Side-chain swaps in a minibinder for a Corynebacterium DUF3800 protein

How does a small helical protein cover exposed hydrophobic side chains while also accommodating the acids and bases scattered around them? That is the problem posed by this site, a surface of strands, helices and loops on a DUF3800 domain-containing protein from Corynebacterium.

Target sequence: MGKNADRSVRLCYLDESETTDDSFYTFGALMCSPAQAVNVEEEINELGDQLHSRYSTVLPSQSEFHAVEIFHGKGHWRQIAMADRFDLFSEIVQVIKRQKPIFVTRTIDENLYRARYGTRAFPLHQQTMGYILDEVEKQMRKNYSDDRALIFADEHHSANDSRASLRAARGKALKGKISVALDHIFDTAYFGPSDHSRLLQAVDVCTYFYQKGRFSAPMNNAWARSQVERICSEVDSLLEYEYVWPKQ

Starting minibinder, 67 residues: MKKKYTKEEILKIIDEFVPKNAKNPGAIVLELEKADITDEEFDEILRYLFKKLQKHYEEYKKEKEKQ

Predicted structure:
């Protein structure tokens, strides 16, 4: 009964990333207090306004920050200077770092996974989401034992299966997907478009550069390589936990 | 200074703020944390919040498809 007065909520934003050669599939989770989430949104909106002011005829004022599009200069980003695109990534990561949220990842080594399970393997999204939810629960047990975790994720075609798996797993562990009961994870996940949430865009950037730093070949251009390495190092400074499965 | 809300007041707050704050549910949760309610009532209110957020997303998605 003494714990009723101490309850709070952690907002946990999930995103996935896959290497271009389909070798590694990662989920990241950015775990925020409500105040941290509000501050991150406000500061990322300010970054968007500043960038729009510089590029008002090219970039809309409420542009979605989608890491792969920014990195490769797709769509509207084609006309944004590469230095400004890399600076934006660094600025987004710095906004997140100032709030000191928890960032965790879980990754499937796809080659080892396919070799072990073949055609019997669960879909990568579903399997990796189970793993990141398991890690979110472990972080809640470690740091926020009286709190509930609310899960926010970008829309995915397997979202209904993931909701069903989450509902079935509350209070129980699932074989092969979730190693602990998801006692702190509340009810179900909110699945929505990333253009609706600056926090989904924030975890998108973190997960993208986590994966690029671990699993992508270095860029040939020396300046670009140094920018990527700097941003990856900044993301690594946020990282509380990572695990790549299976092991050889 | 912690403001006390009844359950009915919190549900009204959710109804009024979800259209404005669905992009940042942290703001909505900060208001909910001011409530002086039981854990069972808190869980019920969170279920209501998620239902309203999901409905708002479904409406947003339909509007986006018309463009």
């Amino acid at each position: 009964m003494g714990k009723n007065a101490d309850r709070s909520v952690r907002l946990c934003y999930l995103d996935e990333s896959e290497t271009t050669d389909d070798s590694f599939y990662t989920f990241g989770a950015l775990m925020c207090s409500p105040a941290q989430a509000v501050n991150v949104e406000e500061e990322i909106n300010e970054l968007g306004d500043q960038l729009h002011s510089r590029y008002s005829t090219v970039l809309p004022s409420q542009s979605e920050f989608h890491a792969v599009e920014i990195f490769h200069g797709k769509g509207h980003w084609r006309q944004i200077a590469m230095a400004d695109r890399f600076d934006l990534f660094s600025e987004i990561v710095q906004v997140i770092k100032r709030q000191k949220p928890i960032f965790v990842t879980r990754t499937i080594d796809e080659n080892l996974y396919r070799a072990r399970y073949g055609t019997r393997a669960f879909p990568l999204h579903q399997q990796t989401m189970g793993y990141i939810l398991d890690e979110v629960e472990k972080q809640m047990r470690k740091n926020y034992s009286d709190d509930r975790a609310l899960i926010f994720a970008d829309e995915h075609h397997s979202a209904n299966d993931s909701r069903a798996s989450l509902r079935a797993a509350r209070g129980k562990a699932l074989k092969g997907k979730i190693s602990v009961a998801l006692d702190h994870i509340f009810d179900t996940a909110y699945f929505g478009p990333s253009d609706h949430s600056r926090l989904l865009q924030a975890v998108d950037v973190c997960t993208y550069f986590y994966q690029k730093g671990r699993f992508s070949a270095p860029m040939n251009n020396a300046w670009a390589r140094s920018q990527v390495e700097r941003i990856c190092s900044e993301v690594d400074s946020l990282l509380e936990y990572e695990y790549v499965w299976p092991k050889q | 200074m912690k403001k006390k809300y009844t359950k009915e007041e919190i549900l009204k707050i959710i109804d009024e703020f979800v259209p404005k704050n669905a992009k940042n549910p942290g703001a909505i949760v900060l208001e909910l944390e001011k409530a002086d309610i039981t854990d069972e009532e808190f869980d019920e209110i969170l279920r209501y919040l998620f239902k309203k957020l999901q409905k708002h997303y479904e409406e947003y998605k339909k509007e986006k498809e018309k463009q």

All structures and changes in binding here are predictions, not measurements. Swaps are always in the binder. Each mutant is built on and compared with the working design, the best so far, and its swaps carry forward only if computed binding improves.

1. Q: Arg47 rests on target Phe186, and Leu53 on target Tyr190. What does Arg47→Gln/Leu53→Arg do? A: Computed binding drops sharply, and no reliable complex emerges. A charge beside the target's aromatic rings may be costly, though either swap could be responsible.

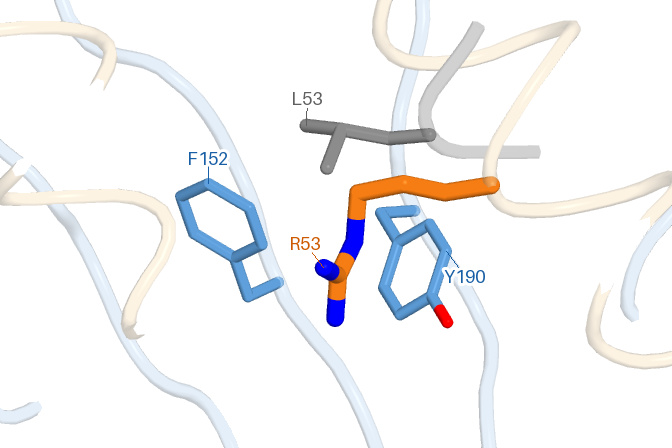
Leu53→Arg, with the old side chain gray, the new one orange, and target Phe152 and Tyr190 blue. Each close-up shows one of several predicted models, with close polar atoms joined by dashes; some don't hold up in repeat predictions, and the text doesn't count them.

2. Q: Phe17 and Glu31 make no lasting target contact, while Ile37 hydrogen-bonds through its backbone to target Arg7. Does Phe17→Met/Glu31→Ala/Ile37→Val matter? A: Computed binding is essentially unchanged. Met17 and Ala31 stay off the interface, and valine keeps the backbone bond, which probably explains the tolerance.

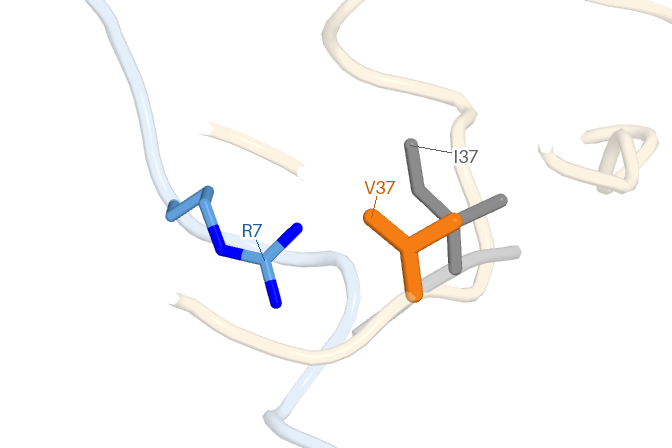
Ile37→Val beside target Arg7.

3. Q: Asp43 and Lys64 form salt bridges with target Arg148 and Asp195, while Tyr57 hydrogen-bonds to target Glu155 and lies along target residues 190–193. What about Asp43→Leu/Tyr57→Ile/Lys64→Arg? A: The calculation has no clear preference. Leucine meets target Arg148 and Phe186, isoleucine target His196, and arginine target Pro193. New packing may offset the lost polar bonds.

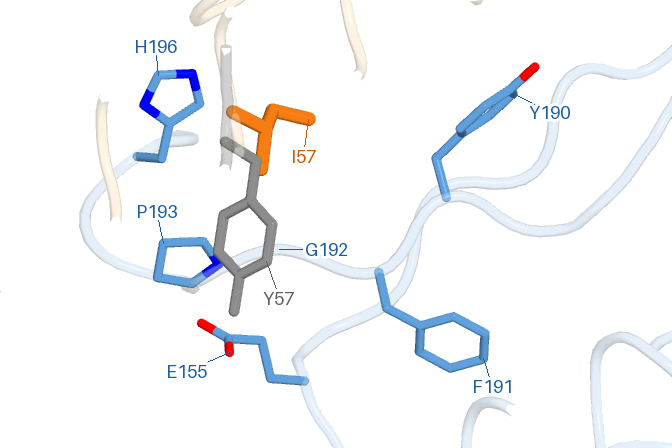
Tyr57→Ile with target Glu155, Tyr190, Pro193 and His196.

4. Q: Gly26 grazes target Leu11, Pro34 and Val38; Phe50 covers target Leu150, Phe152 and Thr188; Leu53 meets target Tyr190. How does Gly26→Met/Phe50→Ile/Leu53→Glu fare? A: It is disfavored by the calculation. The binder's placement is uncertain, so contacts cannot explain the loss.

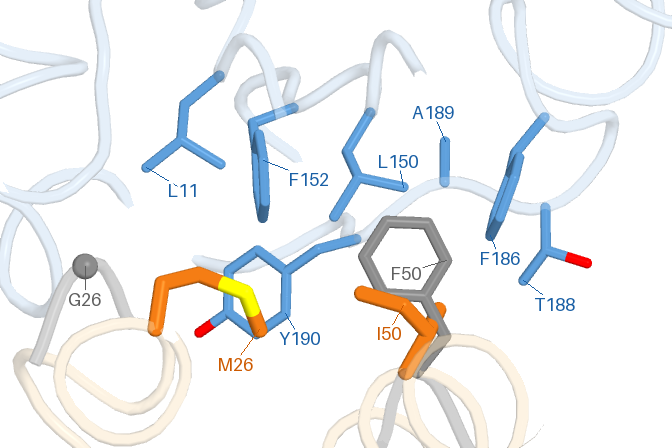
Phe50→Ile and Gly26→Met with target Leu11, Leu150 and Phe152.

5. Q: Ala27 just reaches target Val38, Ile37 bonds to target Arg7, and Lys55 has no steady partner. What follows from Ala27→Ile/Ile37→Val/Lys55→Glu? A: Computed binding goes up, and all three swaps enter the working design. Ile27 settles against target Val38, Val37 keeps the backbone bond, Glu55 stays free, and binder Arg47 gains a salt bridge to target Asp187. Fuller hydrophobic contact at 27 is a plausible cause, though it is not isolated.

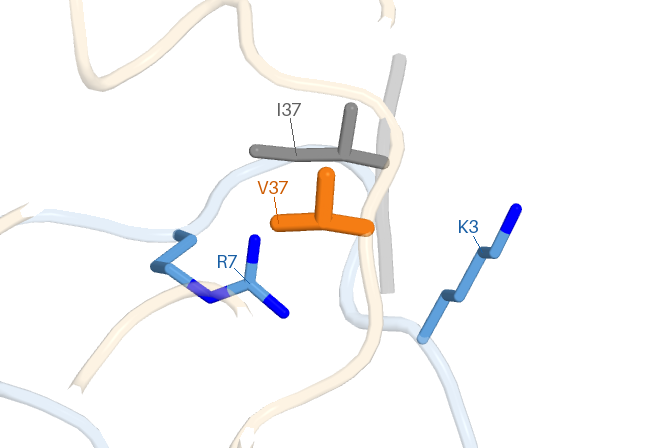
Ile37→Val near target Lys3 and Arg7.

6. Q: Phe42 lies against target Arg7 and Val9, and Arg47 engages target Phe186 and Asp187. What happens with Phe42→Ile/Arg47→Glu/Leu53→Arg, which also replaces the leucine on target Tyr190? A: The calculation strongly disfavors it and finds no dependable binding arrangement. An acid facing target Asp187 and poorer hydrophobic packing could both contribute.

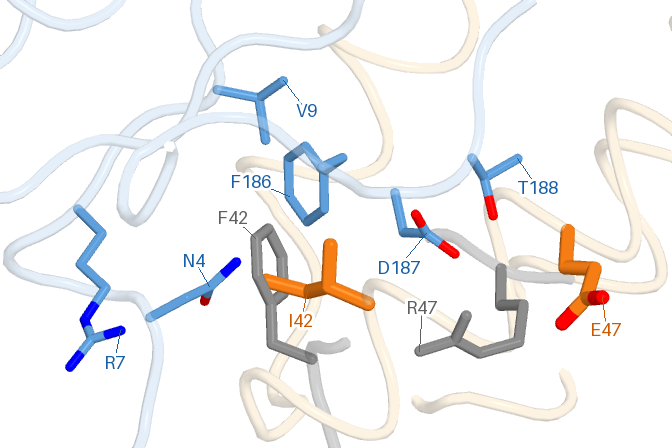
Phe42→Ile and Arg47→Glu with target Arg7, Val9, Phe186 and Asp187.

7. Q: Gly26 skims target Val38, Thr38 target Arg7, and Gln54 target Arg163. How does Gly26→Asp/Thr38→Trp/Gln54→Glu compare? A: Computed binding falls steeply. Trp38 leans on target Arg7 and Glu54 pairs with target Arg163, but Asp26 sits near the like-charged target Glu41. Binder Ile27 and Val37 lose their contacts, suggesting that repulsion and crowding outweigh the additions.

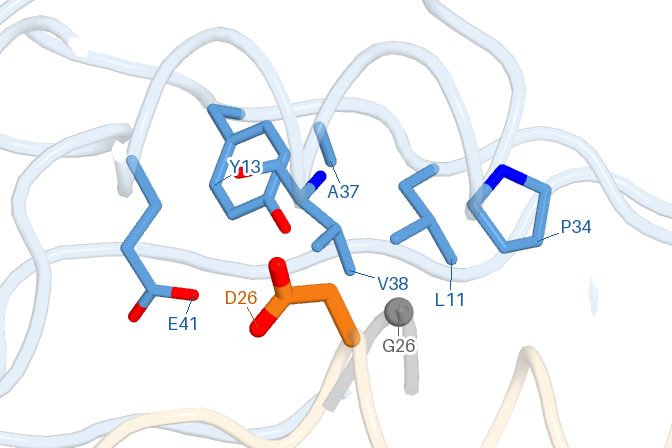
Gly26→Asp among target Ala37, Val38 and Glu41.

8. Q: Leu53 contacts target Tyr190, and His56 brushes target His196. What does Leu53→Glu/His56→Arg bring? A: Computed binding goes down. Glu53 still meets target Tyr190, and Arg56 hydrogen-bonds to it, but binder Lys64 loses its bridge to target Asp195. An acid probably suits this aromatic surface less than leucine does.

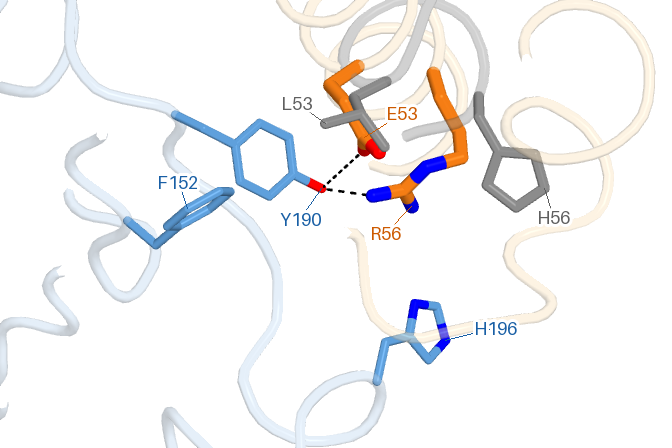
Leu53→Glu and His56→Arg with target Phe152, Tyr190 and His196.

9. Q: Lys2 has no steady partner, Phe50 covers the patch around target Leu150 and Phe152, and Lys61 now hardly reaches target Glu155. What about Lys2→Arg/Phe50→Met/Lys61→His? A: It is favored by the calculation and becomes the working design. Met50 keeps most of the patch, trading target Phe186 for Tyr190, while binder Leu46 picks up target Val9 and Arg148. Arg2 makes only glancing contact and His61 none that lasts, so flexible methionine is the likeliest contributor.

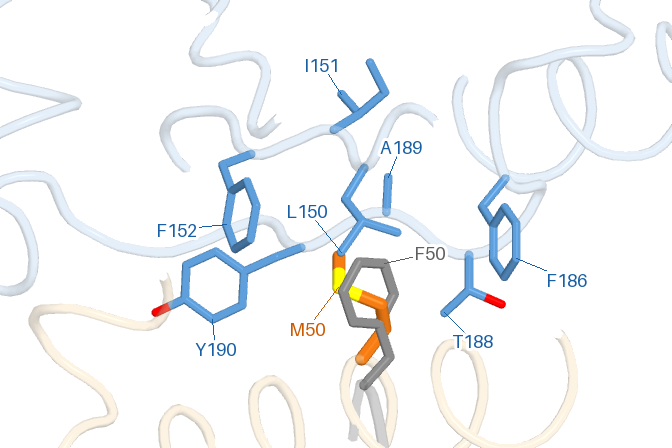
Phe50→Met against target Leu150, Phe152, Thr188 and Tyr190.

10. Q: Lys23 rests on target His196, Glu33 hydrogen-bonds to target Ser8 and Val9, and Gln54 to target Arg163 and Phe191. How does Lys23→Tyr/Glu33→Asn/Gln54→Phe do? A: The calculation disfavors it. Tyr23 spreads across target Tyr190, Pro193, His196 and Ser197, but Asn33 and Phe54 merely touch their neighbors. The extra packing apparently fails to repay the lost hydrogen bonds.

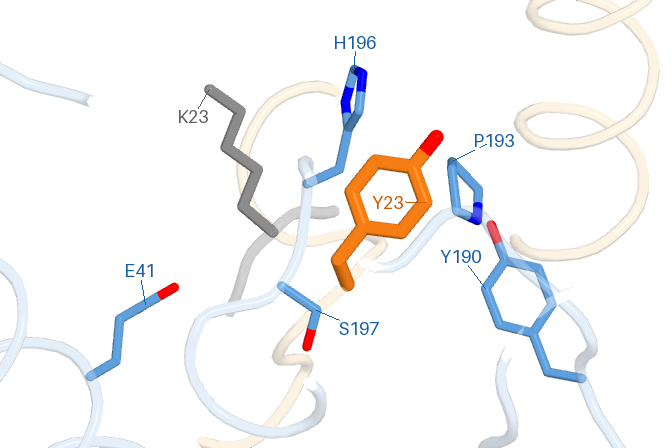
Lys23→Tyr with target Tyr190, Pro193, His196 and Ser197.

11. Q: Asn24 contacts target Val38 and Glu41, and Gln54 bonds to target Arg163 and Phe191. What comes of Asn24→Gly/Gln54→Asn? A: Computed binding declines. Gly24 scarcely reaches target Glu41, and Asn54 lies on target Tyr190 without either hydrogen bond. Both replacements may simply be too short.

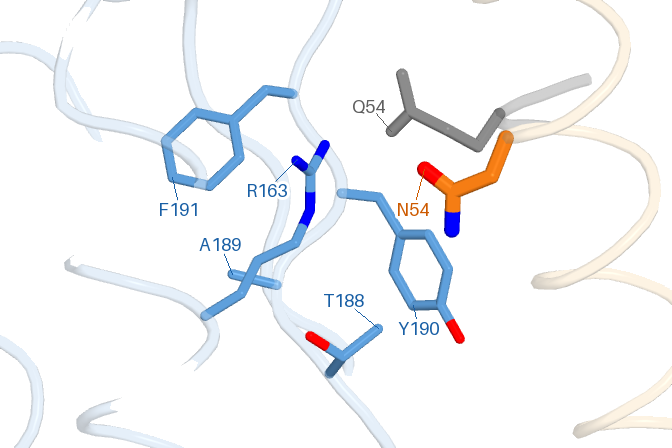
Gln54→Asn near target Arg163, Tyr190 and Phe191.

12. Q: Neither Ile10 nor His61 touches the target consistently. Does Ile10→Ala/His61→Lys change anything? A: Computed binding rises, and both swaps are kept. The restored lysine forms a salt bridge with target Glu155. That is the likely reason, although an indirect effect of Ala10, still off the interface, cannot be excluded.

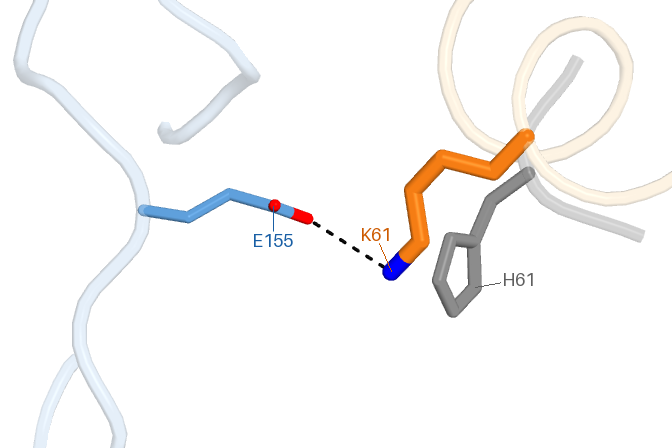
His61→Lys beside target Glu155.

13. Q: Val29 sits against target Val9 and Pro34, while Gln54 engages target Arg163, Tyr190 and Phe191. What does Val29→Asp/Gln54→Phe do? A: It is heavily disfavored by the calculation, with no trustworthy bound structure. Aspartate would probably have to shed water against nonpolar neighbors, and phenylalanine cannot supply glutamine's hydrogen bonds.

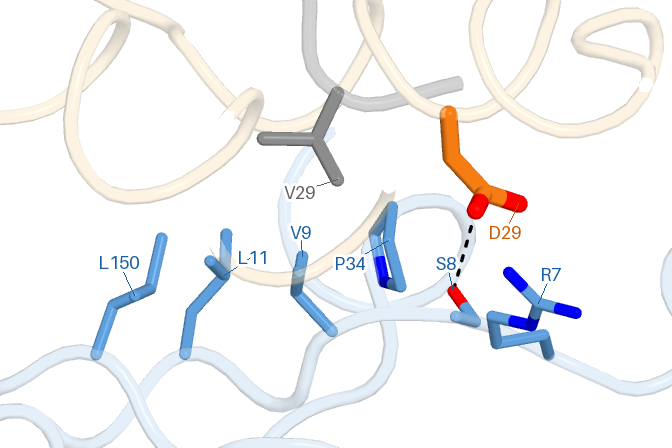
Val29→Asp with target Val9, Leu11, Pro34 and Leu150.

14. Q: Ile27 touches target Val38, Asp43 pairs with target Arg148, and Tyr57 lies on target Tyr190. How does Ile27→Val/Asp43→Leu/Tyr57→Glu fare? A: Computed binding goes down. Val27 nearly loses its partner, Leu43 packs without a salt bridge, and Glu57 meets target Tyr190 and Pro193. Binder Gln54 also releases target Arg163, so several losses may add up.

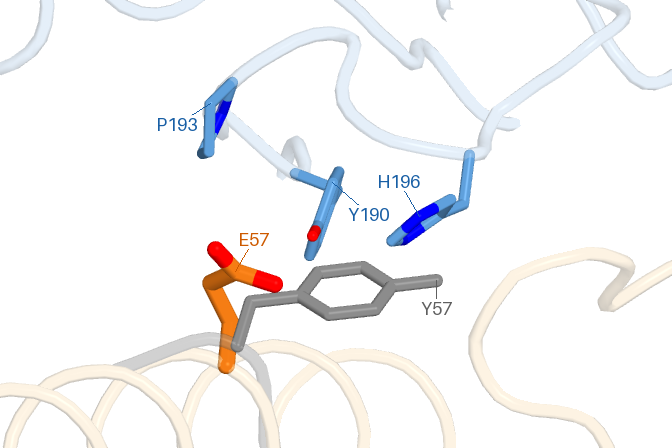
Tyr57→Glu near target Tyr190, Pro193 and His196.

15. Q: Lys23 meets target His196, Glu33 bonds to target Ser8 and Val9, and Leu49 grazes target Leu150. What about Lys23→Met/Glu33→Ala/Leu49→Phe? A: Computed binding holds about level. Met23 retains target His196, Ala33 makes a backbone bond with target Arg7, and Phe49 presses on target Leu150, perhaps compensating for the missing glutamate.

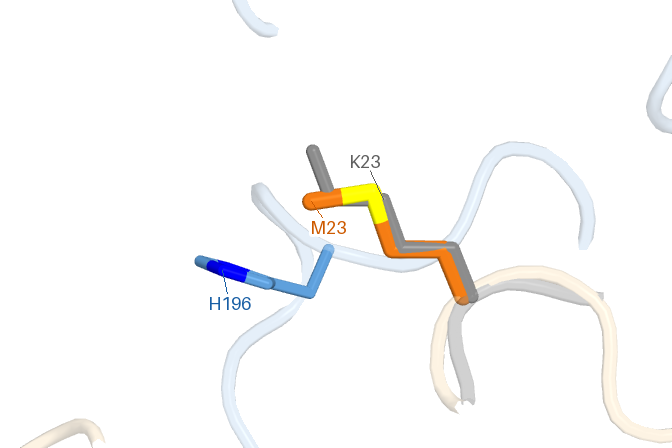
Lys23→Met beside target His196.

16. Q: Gly26 lightly contacts target Leu11, Pro34 and Val38, as His56 does target His196. What follows from Gly26→Ala/His56→Leu? A: The pair is disfavored by the calculation. Ala26 meets target Pro34 and Ala37, but binder Asn24 and Ile27 both leave target Val38, and Leu56 finds no steady partner. Even a methyl group at 26 may prop the surfaces apart.

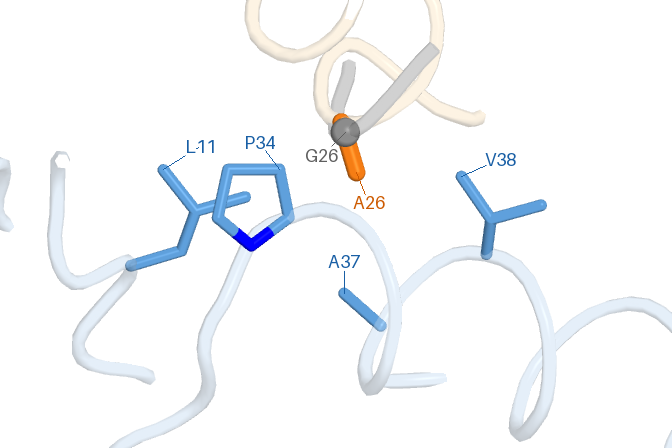
Gly26→Ala among target Leu11, Pro34, Ala37 and Val38.

17. Q: Glu33 bonds to target Ser8 and Val9, Met50 covers target Leu150 and Phe152, and Gln54 bonds to target Arg163 and Phe191. How does Glu33→Trp/Met50→Lys/Gln54→Met compare? A: Computed binding plunges. Trp33 engages target Arg7, Ser8 and Pro34, and Met54 keeps only target Tyr190. Lys50 turns to target Asp187, which loses binder Arg47. Vacating the hydrophobic patch probably adds to the cost of broken hydrogen bonds.

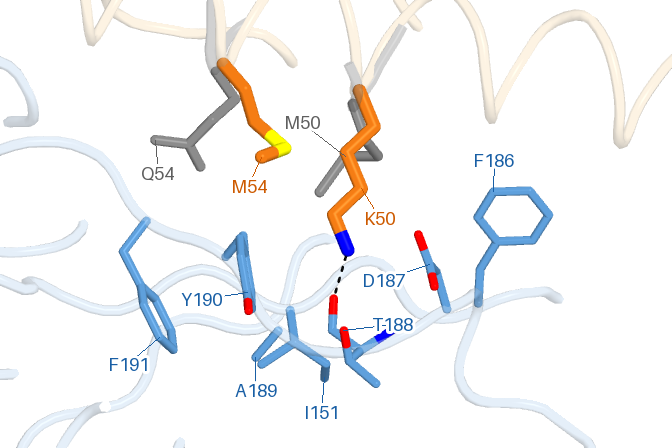
Met50→Lys and Gln54→Met with target Asp187, Tyr190 and Phe191.

18. Q: Leu46 nestles among target Val9, Arg148, Leu150 and Phe186; Arg47 engages target Phe186 and Asp187; His56 skims target His196. What does Leu46→Ser/Arg47→Tyr/His56→Lys do? A: Computed binding goes far down. Ser46 retains only target Phe186, Tyr47 shifts to target Thr188, and Lys56 has no stable contact. Thinner packing and lost salt bridges at binder positions 43 and 47 are likely causes.

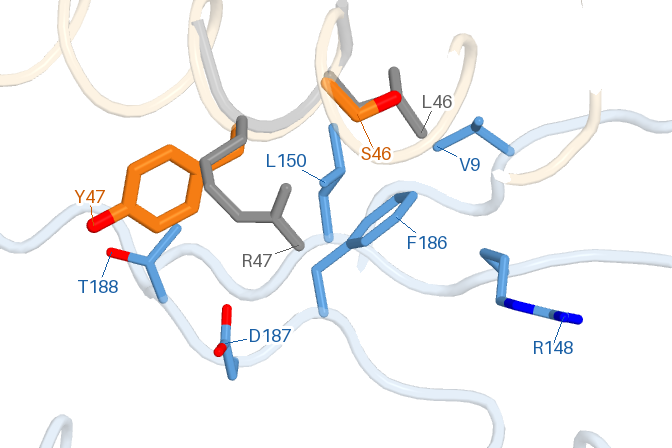
Leu46→Ser and Arg47→Tyr with target Val9, Leu150, Phe186 and Asp187.

The best design is mutant 12, with computed binding far above the start. It carries Lys2→Arg/Ile10→Ala/Ala27→Ile/Ile37→Val/Phe50→Met/Lys55→Glu, and its interface is confidently predicted.

Final sequence: MRKKYTKEEALKIIDEFVPKNAKNPGIIVLELEKADVTDEEFDEILRYLMKKLQEHYEEYKKEKEKQ

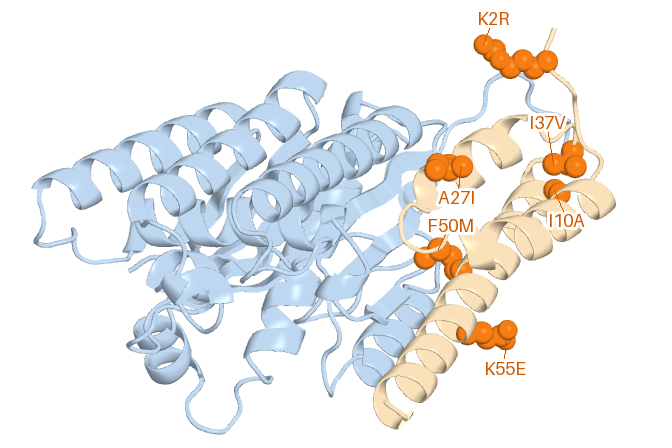
The final complex, with the target pale blue, the binder pale orange, and side chains that differ from the start as orange spheres.

What does this target want? Because swaps come in groups, individual preferences are inferences. The predictions favor a nonpolar center: binder Pro25, Val29, Phe42, Leu46, Met50 and Leu53 over target Val9, Leu150, Phe152 and Phe186. Nearby, they favor tiny Gly26 alongside the larger Ile27, which reaches target Val38.

Around that center, they favor glutamine at 54 to hydrogen-bond with target Arg163 and the Phe191 backbone, plus complementary charges. Binder Asp39, Asp43, Arg47, Lys61 and Lys64 pair with target Arg7, Arg148, Asp187, Glu155 and Asp195, respectively, though the bridges at 43 and 64 appear exchangeable for packing. The changes to avoid, by these predictions, are charge at 29, 50 or 53, any side chain at 26, and a small polar residue at 46.